Design review of a nanobody against YjcQ

The target is the YjcQ protein from Limosilactobacillus.

Target sequence: MDTKDYLFTYFAFVDKAAHSIPNYDKVIFNDMSKNNQKFAAIVNKYQDTDWRKVTEKIFMELLHEGVFTGTVDDDGDIIISNVTPLTYEILDQAKQPAFWDRLAELAPQWQDGSLTKVVVDCL

Starting nanobody, numbered sequentially along the chain: EVQLVESGGGLVQPGGSLTLSCAASGFTVSSYTMAWYRQAPGKKRELVAFIRSDGSPHYMDSVKGRFTISRDNAKNSVYLQMNSLRAEDTAVYYCAAEPKRASPMSWGQGTLVTVSS

Predicted starting complex, target first:
Amino acid sequence: MDTKDYLFTYFAFVDKAAHSIPNYDKVIFNDMSKNNQKFAAIVNKYQDTDWRKVTEKIFMELLHEGVFTGTVDDDGDIIISNVTPLTYEILDQAKQPAFWDRLAELAPQWQDGSLTKVVVDCL
Amino acid sequence: EVQLVESGGGLVQPGGSLTLSCAASGFTVSSYTMAWYRQAPGKKRELVAFIRSDGSPHYMDSVKGRFTISRDNAKNSVYLQMNSLRAEDTAVYYCAAEPKRASPMSWGQGTLVTVSS
Repeated sequence: MDTKDYLFTYFAFVDKAAHSIPNYDKVIFNDMSKNNQKFAAIVNKYQDTDWRKVTEKIFMELLHEGVFTGTVDDDGDIIISNVTPLTYEILDQAKQPAFWDRLAELAPQWQDGSLTKVVVDCL
Repeated sequence: EVQLVESGGGLVQPGGSLTLSCAASGFTVSSYTMAWYRQAPGKKRELVAFIRSDGSPHYMDSVKGRFTISRDNAKNSVYLQMNSLRAEDTAVYYCAAEPKRASPMSWGQGTLVTVSS
């Protein structure tokens, strides 16, 4: 997936989740696929991508790094329960084009690892 | 040993005001984002407001315009001024220090705010 499209996906997930607490990761994905035109275009562009795995990876990173609080239920579904101050630090930085450029330059560090870890390091 | 001690809670009528205090020891409050959370009976703990290390505040929509967070670095303390209180503000209020990438370092015992006629 193109780095720019992945970064858009990531920050769109953080923003949608922050404004729909509590929610399931899969419900956030489905809502954005139907109601966010730019995200729907990205999903259509990458039809060979396992979007369930991408969504799970992003939200598990967000929980692991403490951006949101939440749980994994008995069925393995990820529940995003509440925001933290880190949620809003990330959303504020995402408004800055220079922050996106910096993250794109660091792509070798997060493409096979945690984008959230790199995002938090850059705050 | 990190310690956070909340105080200032009590019983107040709707439309009333209270000031909550959070005294910190074992760390410097200005080095962290300091946050107020609350937990109503039968509900999960929720973020209310926070103040960044640079002093800029942020408020959740449910309290914006009614609550003010502030910090006194000399006293190593954080405050929550609560105005125009409503029944839905009834909760135990907790102060927390937010490390950059981890859960809050410590929780105090909390201070109870009851808004009732």

All structures and effects on binding described here come from computation, not experiment.

The first step makes the replacements H58L and A102H. In the binder, His58 of CDR2 rests against target Tyr88, and Ala102 of CDR3 grazes target Glu65. Once the pair is introduced, the nanobody is predicted to become a far weaker binder. It cannot be placed reliably on the target, so the cause is uncertain, and the starting design remains the baseline.

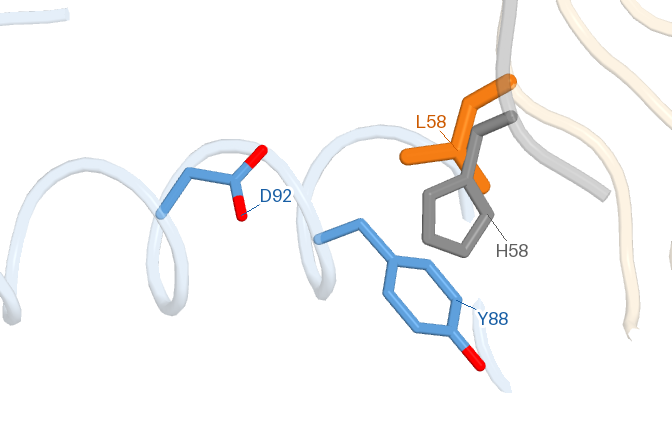
H58L beside target Tyr88 and Asp92, with the old side chain in gray, the new one in orange and target residues in blue. Dashes in these pictures mark polar contacts in a single prediction; the text follows the consensus of the predictions, so the two can differ.

Step 2 combines F50D, K100F and A102S. Binder Phe50, in CDR2, lies against target Pro85 and Tyr88. In CDR3, Lys100 touches target Val120 and Leu123 and hydrogen-bonds to their backbone, while Ala102 grazes target Glu65. The computed call on binding is strongly unfavorable. No dependable pose emerges, but putting a carboxylate against proline and tyrosine rings is plausibly costly.

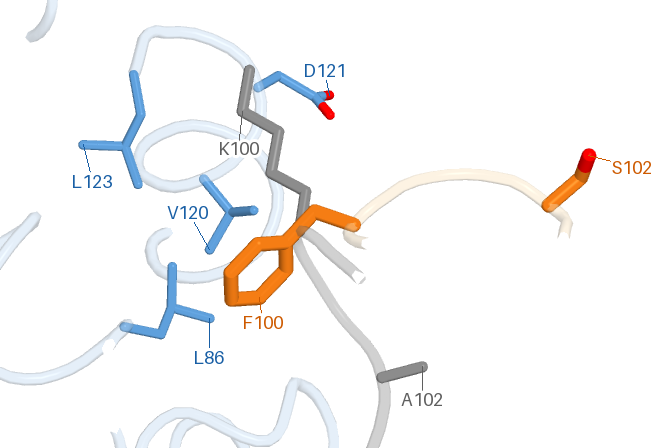
K100F and A102S overlaid on the earlier pose, with target Leu86, Val120, Asp121 and Leu123.

Step 3 tries F50V and K100I, again replacing the ring on target Pro85 and Tyr88 and the lysine at target Val120 and Leu123. Introducing them is expected to lower binding sharply. The binding geometry is unresolved. Valine may be too short to fill the ring's place, and isoleucine has no side-chain hydrogen-bond donor.

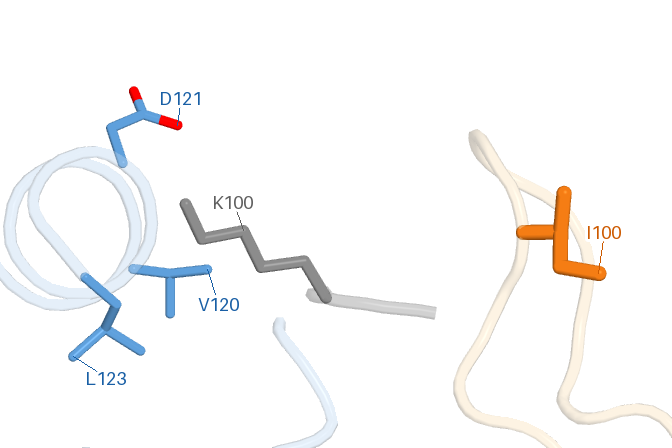
K100I overlaid on the earlier pose, with target Val120, Asp121 and Leu123.

Step 4 makes T33S, R52W and E98R. Binder Thr33 in CDR1 and Glu98 in CDR3 both touch target Pro85, while Arg52 in CDR2 forms salt bridges with target Glu89 and Asp92. With these replacements, the nanobody becomes a much weaker binder in the prediction. There is no trustworthy pose to inspect, though losing the positive charge opposite those acids is a reasonable suspect.

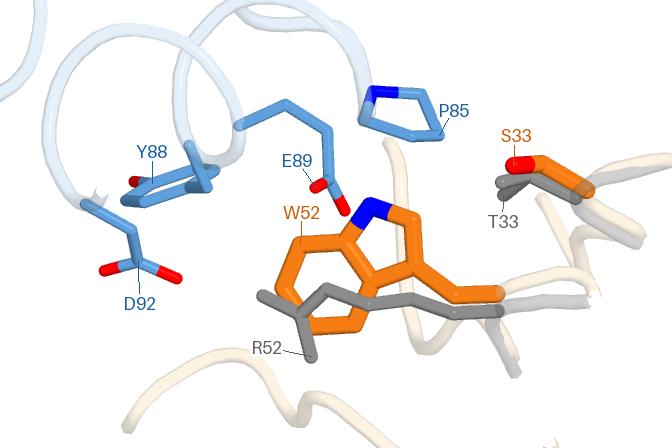
R52W and T33S overlaid on the earlier pose, with target Pro85, Tyr88, Glu89 and Asp92.

Step 5 brings in T33I, E98Q and M105L. Binder Thr33 and Glu98 sit against target Pro85, and Met105 in CDR3 has no consistent partner. The predicted effect on binding is favorable, and all three replacements enter the baseline.

Binder Ile33 keeps the contact with target Pro85, and Leu105 settles on target Thr84. Gln98 hydrogen-bonds to target Thr84 and the backbone of Gly66 and Leu86, and also leans on that leucine. An amide can donate hydrogen bonds where a carboxylate cannot, which may suit this site, though its share of the gain is not isolated. Elsewhere, binder Tyr37 gains a hydrogen bond to the backbone of target Val83, and binder Leu47 moves from target Val83 and Thr84 to Tyr88. Target Glu65 gains contact with binder Ala102 but loses its salt bridge to binder Arg101.

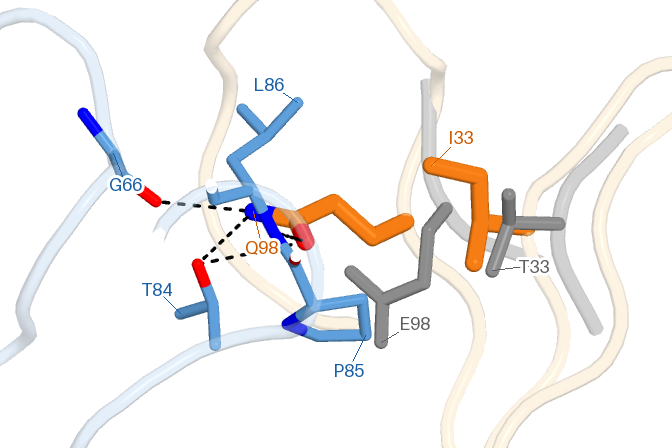
E98Q and T33I with target Gly66, Thr84, Pro85 and Leu86.

Step 6 tests F50M, R52Y and K100S. Binder Phe50 covers target Pro85 and Tyr88, Arg52 pairs with target Glu89 and Asp92, and Lys100 now only brushes target Leu86, Val120 and Leu123. Introducing the set is predicted to reduce binding greatly. No reliable pose results. Giving up a rigid ring at 50 and a charge at 52 could each contribute.

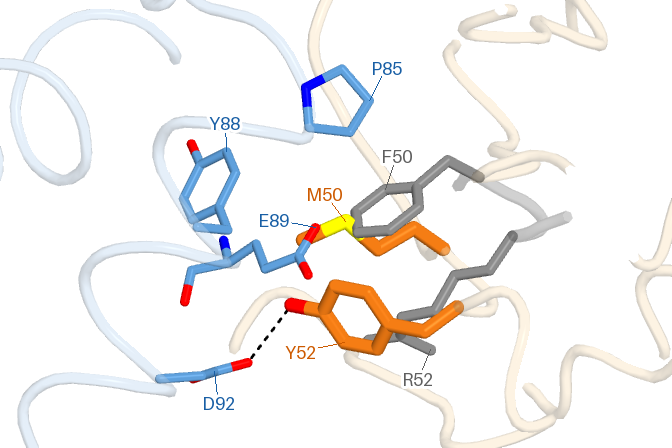
R52Y and F50M with target Pro85, Tyr88, Glu89 and Asp92.

Step 7 changes CDR3 with S103R and P104Q. Binder Ser103 lightly touches target Glu65 and Gly66, and Pro104 makes no lasting contact. Once both are replaced, the nanobody becomes a tighter binder in the model, and this design is the new baseline.

Binder Arg103 forms salt bridges with target Glu65 and Asp121 and lies along target Leu86 and Val120, although it also nears the positive charge of target Lys117. Gln104 just skims target Leu63, His64 and Gly66, and binder Ala102 leaves target Glu65. The long arginine reaching acids that serine could not pair with is the likelier explanation, but neither replacement is tested alone.

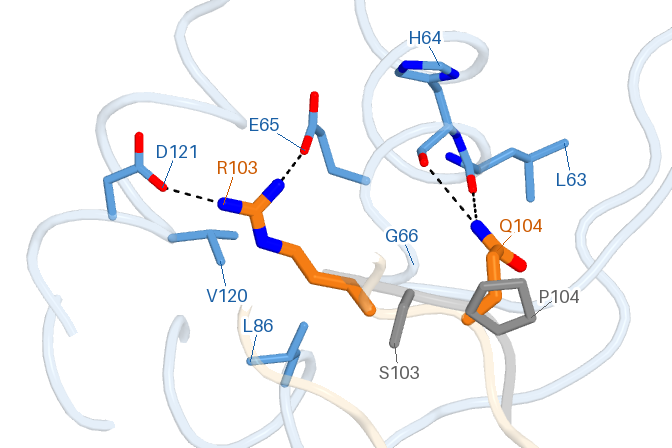
S103R and P104Q with target Leu63, His64, Glu65, Gly66, Leu86, Val120 and Asp121.

Step 8 pairs H58R with R101S. Binder His58 rests on target Tyr88, while Arg101 in CDR3 by now has no stable contact. The computed call is favorable, and both replacements are carried forward. Arg58 keeps target Tyr88 and adds packing and a salt bridge with target Asp92, despite the nearby positive charge of target Lys95. Binder Ser101 finds no regular partner, so the new ion pair is the most plausible source of the gain.

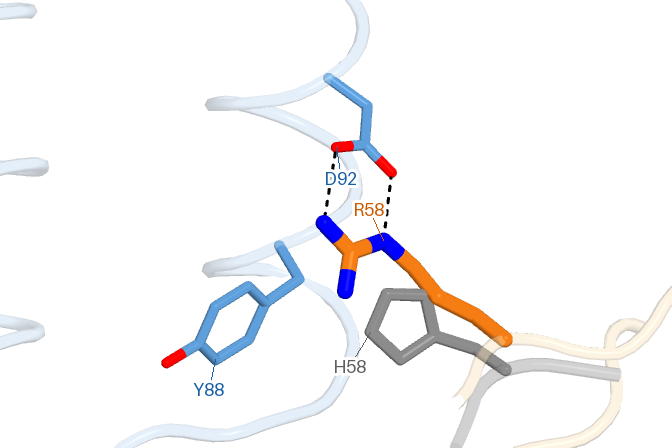
H58R with target Tyr88 and Asp92.

Step 9 makes R52F, R58I and L105T. Binder Arg52 bridges to target Glu89 and Asp92, Arg58 engages target Tyr88 and Asp92, and Leu105 touches target Thr84. Introducing these is expected to lower binding severely. The model gives no dependable placement, but removing both arginines probably leaves the acidic face of the target helix without charge partners.

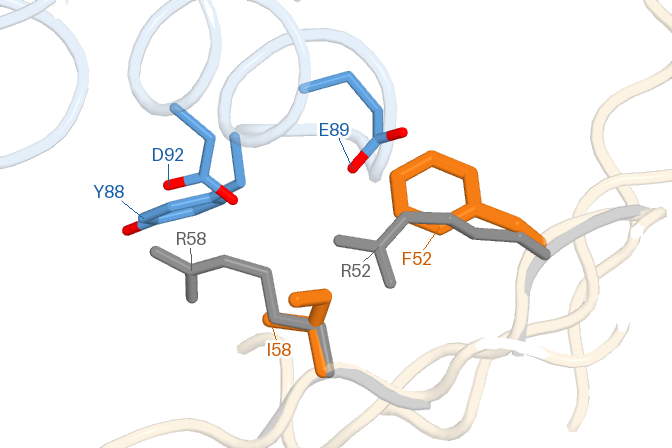
R52F and R58I overlaid on the earlier pose, with target Tyr88, Glu89 and Asp92.

Step 10 combines F50I, R58Y and P99L. In this baseline, binder Phe50 spans target Pro85, Tyr88 and Glu89, Arg58 holds target Tyr88 and Asp92, and Pro99 in CDR3 has no persistent contact. With the three in place, the nanobody is predicted to be a far weaker binder. Ile50 no longer reaches target Glu89, Tyr58 retains only target Tyr88, and Leu99 gains no firm contact. Reduced coverage of the helix and the lost salt bridge probably outweigh some new packing by CDR3.

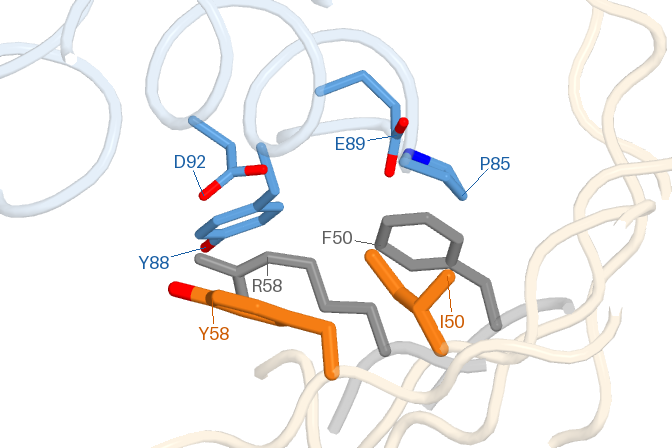
F50I and R58Y with target Pro85, Tyr88, Glu89 and Asp92.

Step 11 applies F50W and R58L to the same ring over target Pro85, Tyr88 and Glu89 and the same arginine at target Tyr88 and Asp92. The call on predicted binding is unfavorable. Binder Trp50 still covers target Pro85 and Tyr88 and hydrogen-bonds to Glu89, but Leu58 merely brushes that glutamate. The drop is smaller than in the previous step, which may mean an aromatic ring is tolerated at 50 while the missing salt bridge still costs.

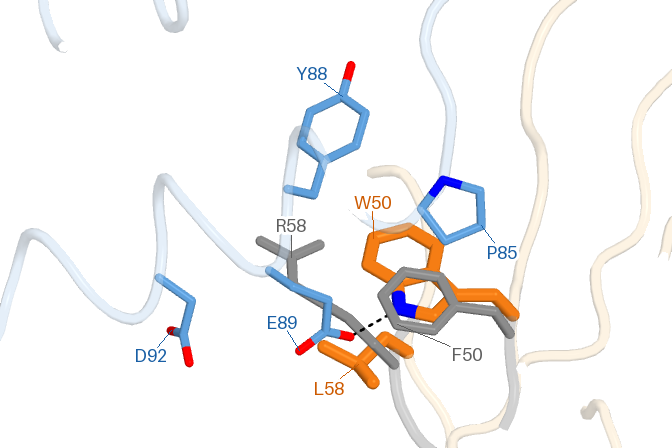
F50W and R58L with target Pro85, Tyr88, Glu89 and Asp92.

Step 12 tries F50L and K100L. Binder Phe50 lies across target Pro85, Tyr88 and Glu89, whereas Lys100 scarcely reaches target Leu123. Introducing the two leucines lowers modelled binding by a large margin. Leu50 loses target Glu89, Leu100 grazes target Leu86, and binder Leu47 comes off target Val83. Both CDR2 arginines are still present, so the result suggests that hydrophobicity alone cannot replace the ring, although the loss of the lysine may also matter.

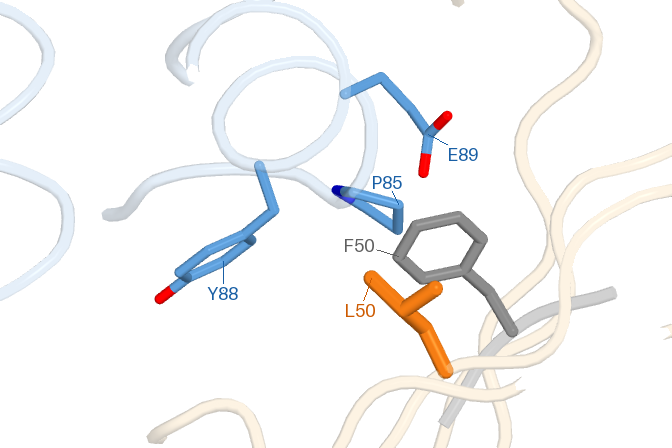
F50L with target Pro85, Tyr88 and Glu89.

Step 13 makes R52H and A102H. Binder Arg52 is paired with target Glu89 and Asp92, and Ala102 now lacks a consistent contact. Once the histidines are introduced, the nanobody is expected to bind more weakly. His52 touches and hydrogen-bonds to target Glu89, but the salt bridges are gone, as is the backbone hydrogen bond from binder Arg45 to target Asn82. A shorter, mostly neutral side chain seems only a partial substitute for arginine.

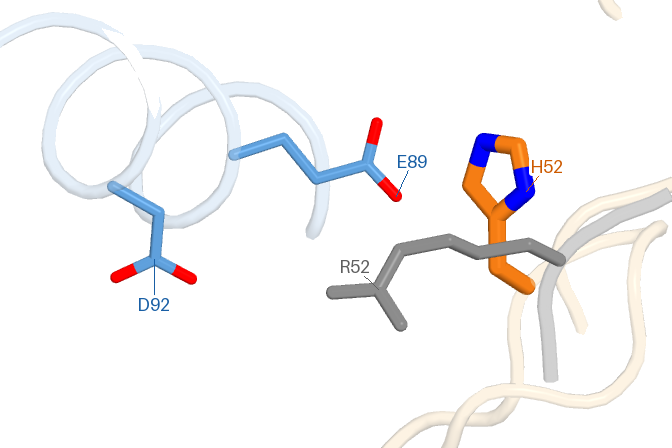
R52H with target Glu89 and Asp92.

Step 14 joins A35Q with R52I. Binder Ala35, in CDR1, is at the edge of contact with target Pro85, and Arg52 bridges to target Glu89 and Asp92. The computed verdict is strongly unfavorable. Gln35 presses on target Pro85, and Ile52 lies against target Tyr88, Glu89 and Asp92 without balancing the acids. The pose shifts, and framework Tyr37 and Arg45 lose their hydrogen bonds to target Val83 and Asn82. Added packing apparently does not repay the lost polar contacts.

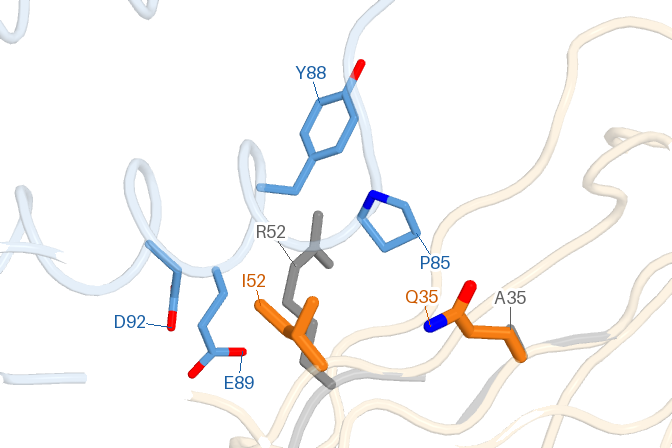
R52I and A35Q with target Pro85, Tyr88, Glu89 and Asp92, the old binder overlaid on the new pose.

Step 15 tests I33L and R58L. Binder Ile33 sits on target Pro85, and Arg58 on target Tyr88 and Asp92. Introducing the pair is predicted to lower binding. Leu33 extends its reach to target Leu86 and Glu89, but Leu58 hardly meets the arginine's former partners. As in step 11, the missing salt bridge is a likely cause.

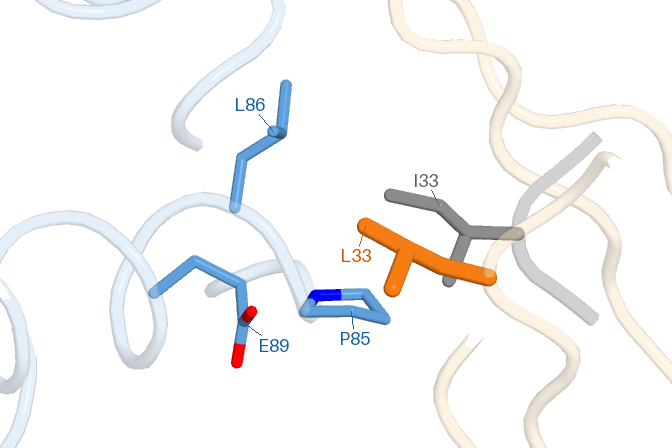
I33L with target Pro85, Leu86 and Glu89.

Step 16 makes D54N in CDR2 and A102N in CDR3, where neither old residue holds a steady contact. Once they are introduced, the nanobody is predicted to be neither a tighter nor a weaker binder, and the baseline stays. Binder Arg103 gains a hydrogen bond to the backbone of target Glu65, but neither asparagine engages the target, which probably explains the lack of effect.

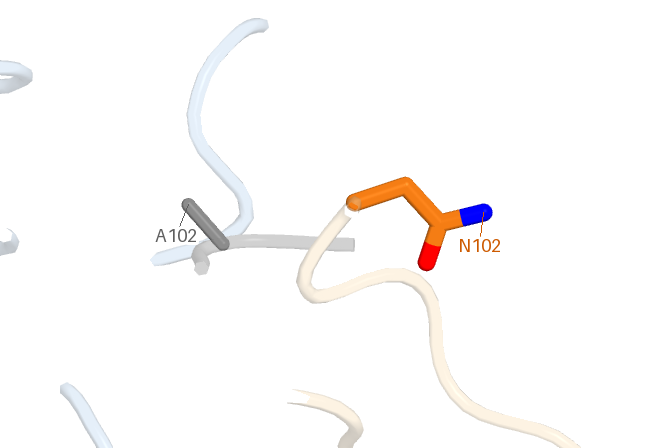
A102N, with the old binder overlaid on the new pose and no target residue near enough to draw.

Step 17 combines F50T and R58Q, replacing the binder's ring on target Pro85, Tyr88 and Glu89 and its arginine on target Tyr88 and Asp92. The predicted effect is strongly unfavorable. Thr50 reaches only target Pro85 and Gln58 only target Tyr88, which binder Met60 no longer touches. Thinner packing and the lost charge pair probably act together.

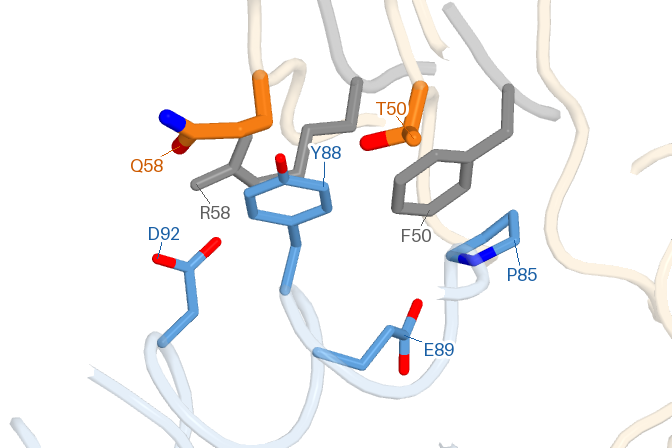
F50T and R58Q with target Pro85, Tyr88, Glu89 and Asp92.

The best design is the baseline set in step 8, which carries T33I, H58R, E98Q, R101S, S103R, P104Q and M105L. It is predicted to bind far better than the start, with a confidently modelled interface.

Final sequence: EVQLVESGGGLVQPGGSLTLSCAASGFTVSSYIMAWYRQAPGKKRELVAFIRSDGSPRYMDSVKGRFTISRDNAKNSVYLQMNSLRAEDTAVYYCAAQPKSARQLSWGQGTLVTVSS

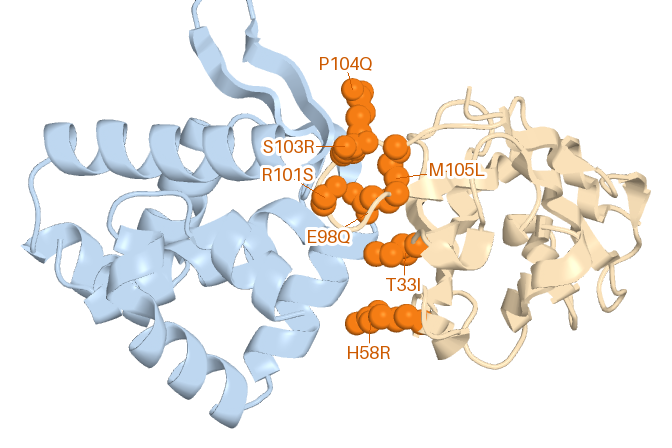
The whole final complex, with the target in pale blue, the binder in pale orange and side chains that differ from the start as orange spheres.

The predictions favor a binder whose CDR2 matches the target helix from Pro85 to Asp92, with phenylalanine at 50 over target Pro85 and Tyr88, arginine at 52 against target Glu89 and Asp92, and arginine at 58 against target Tyr88 and Asp92. Alongside these they favor, as a group, isoleucine at 33 on target Pro85, glutamine at 98 for hydrogen bonds to target Gly66, Thr84 and Leu86, and leucine at 105 on target Thr84. Binder Arg103 with Gln104 is also favored, although the arginine's salt bridges are not among the steady contacts of the final model. The framework contributes too, through hydrogen bonds from Tyr37 and Arg45 and packing by Lys44, Leu47 and Met60.

Binder positions 54 and 102 appear to tolerate asparagine without benefit. The predictions argue against non-aromatic residues at 50 and against giving up the positive charge at 52 or 58. Each such replacement comes with others, so individual costs are inferred, but every design containing one has weaker predicted binding, even where it adds packing.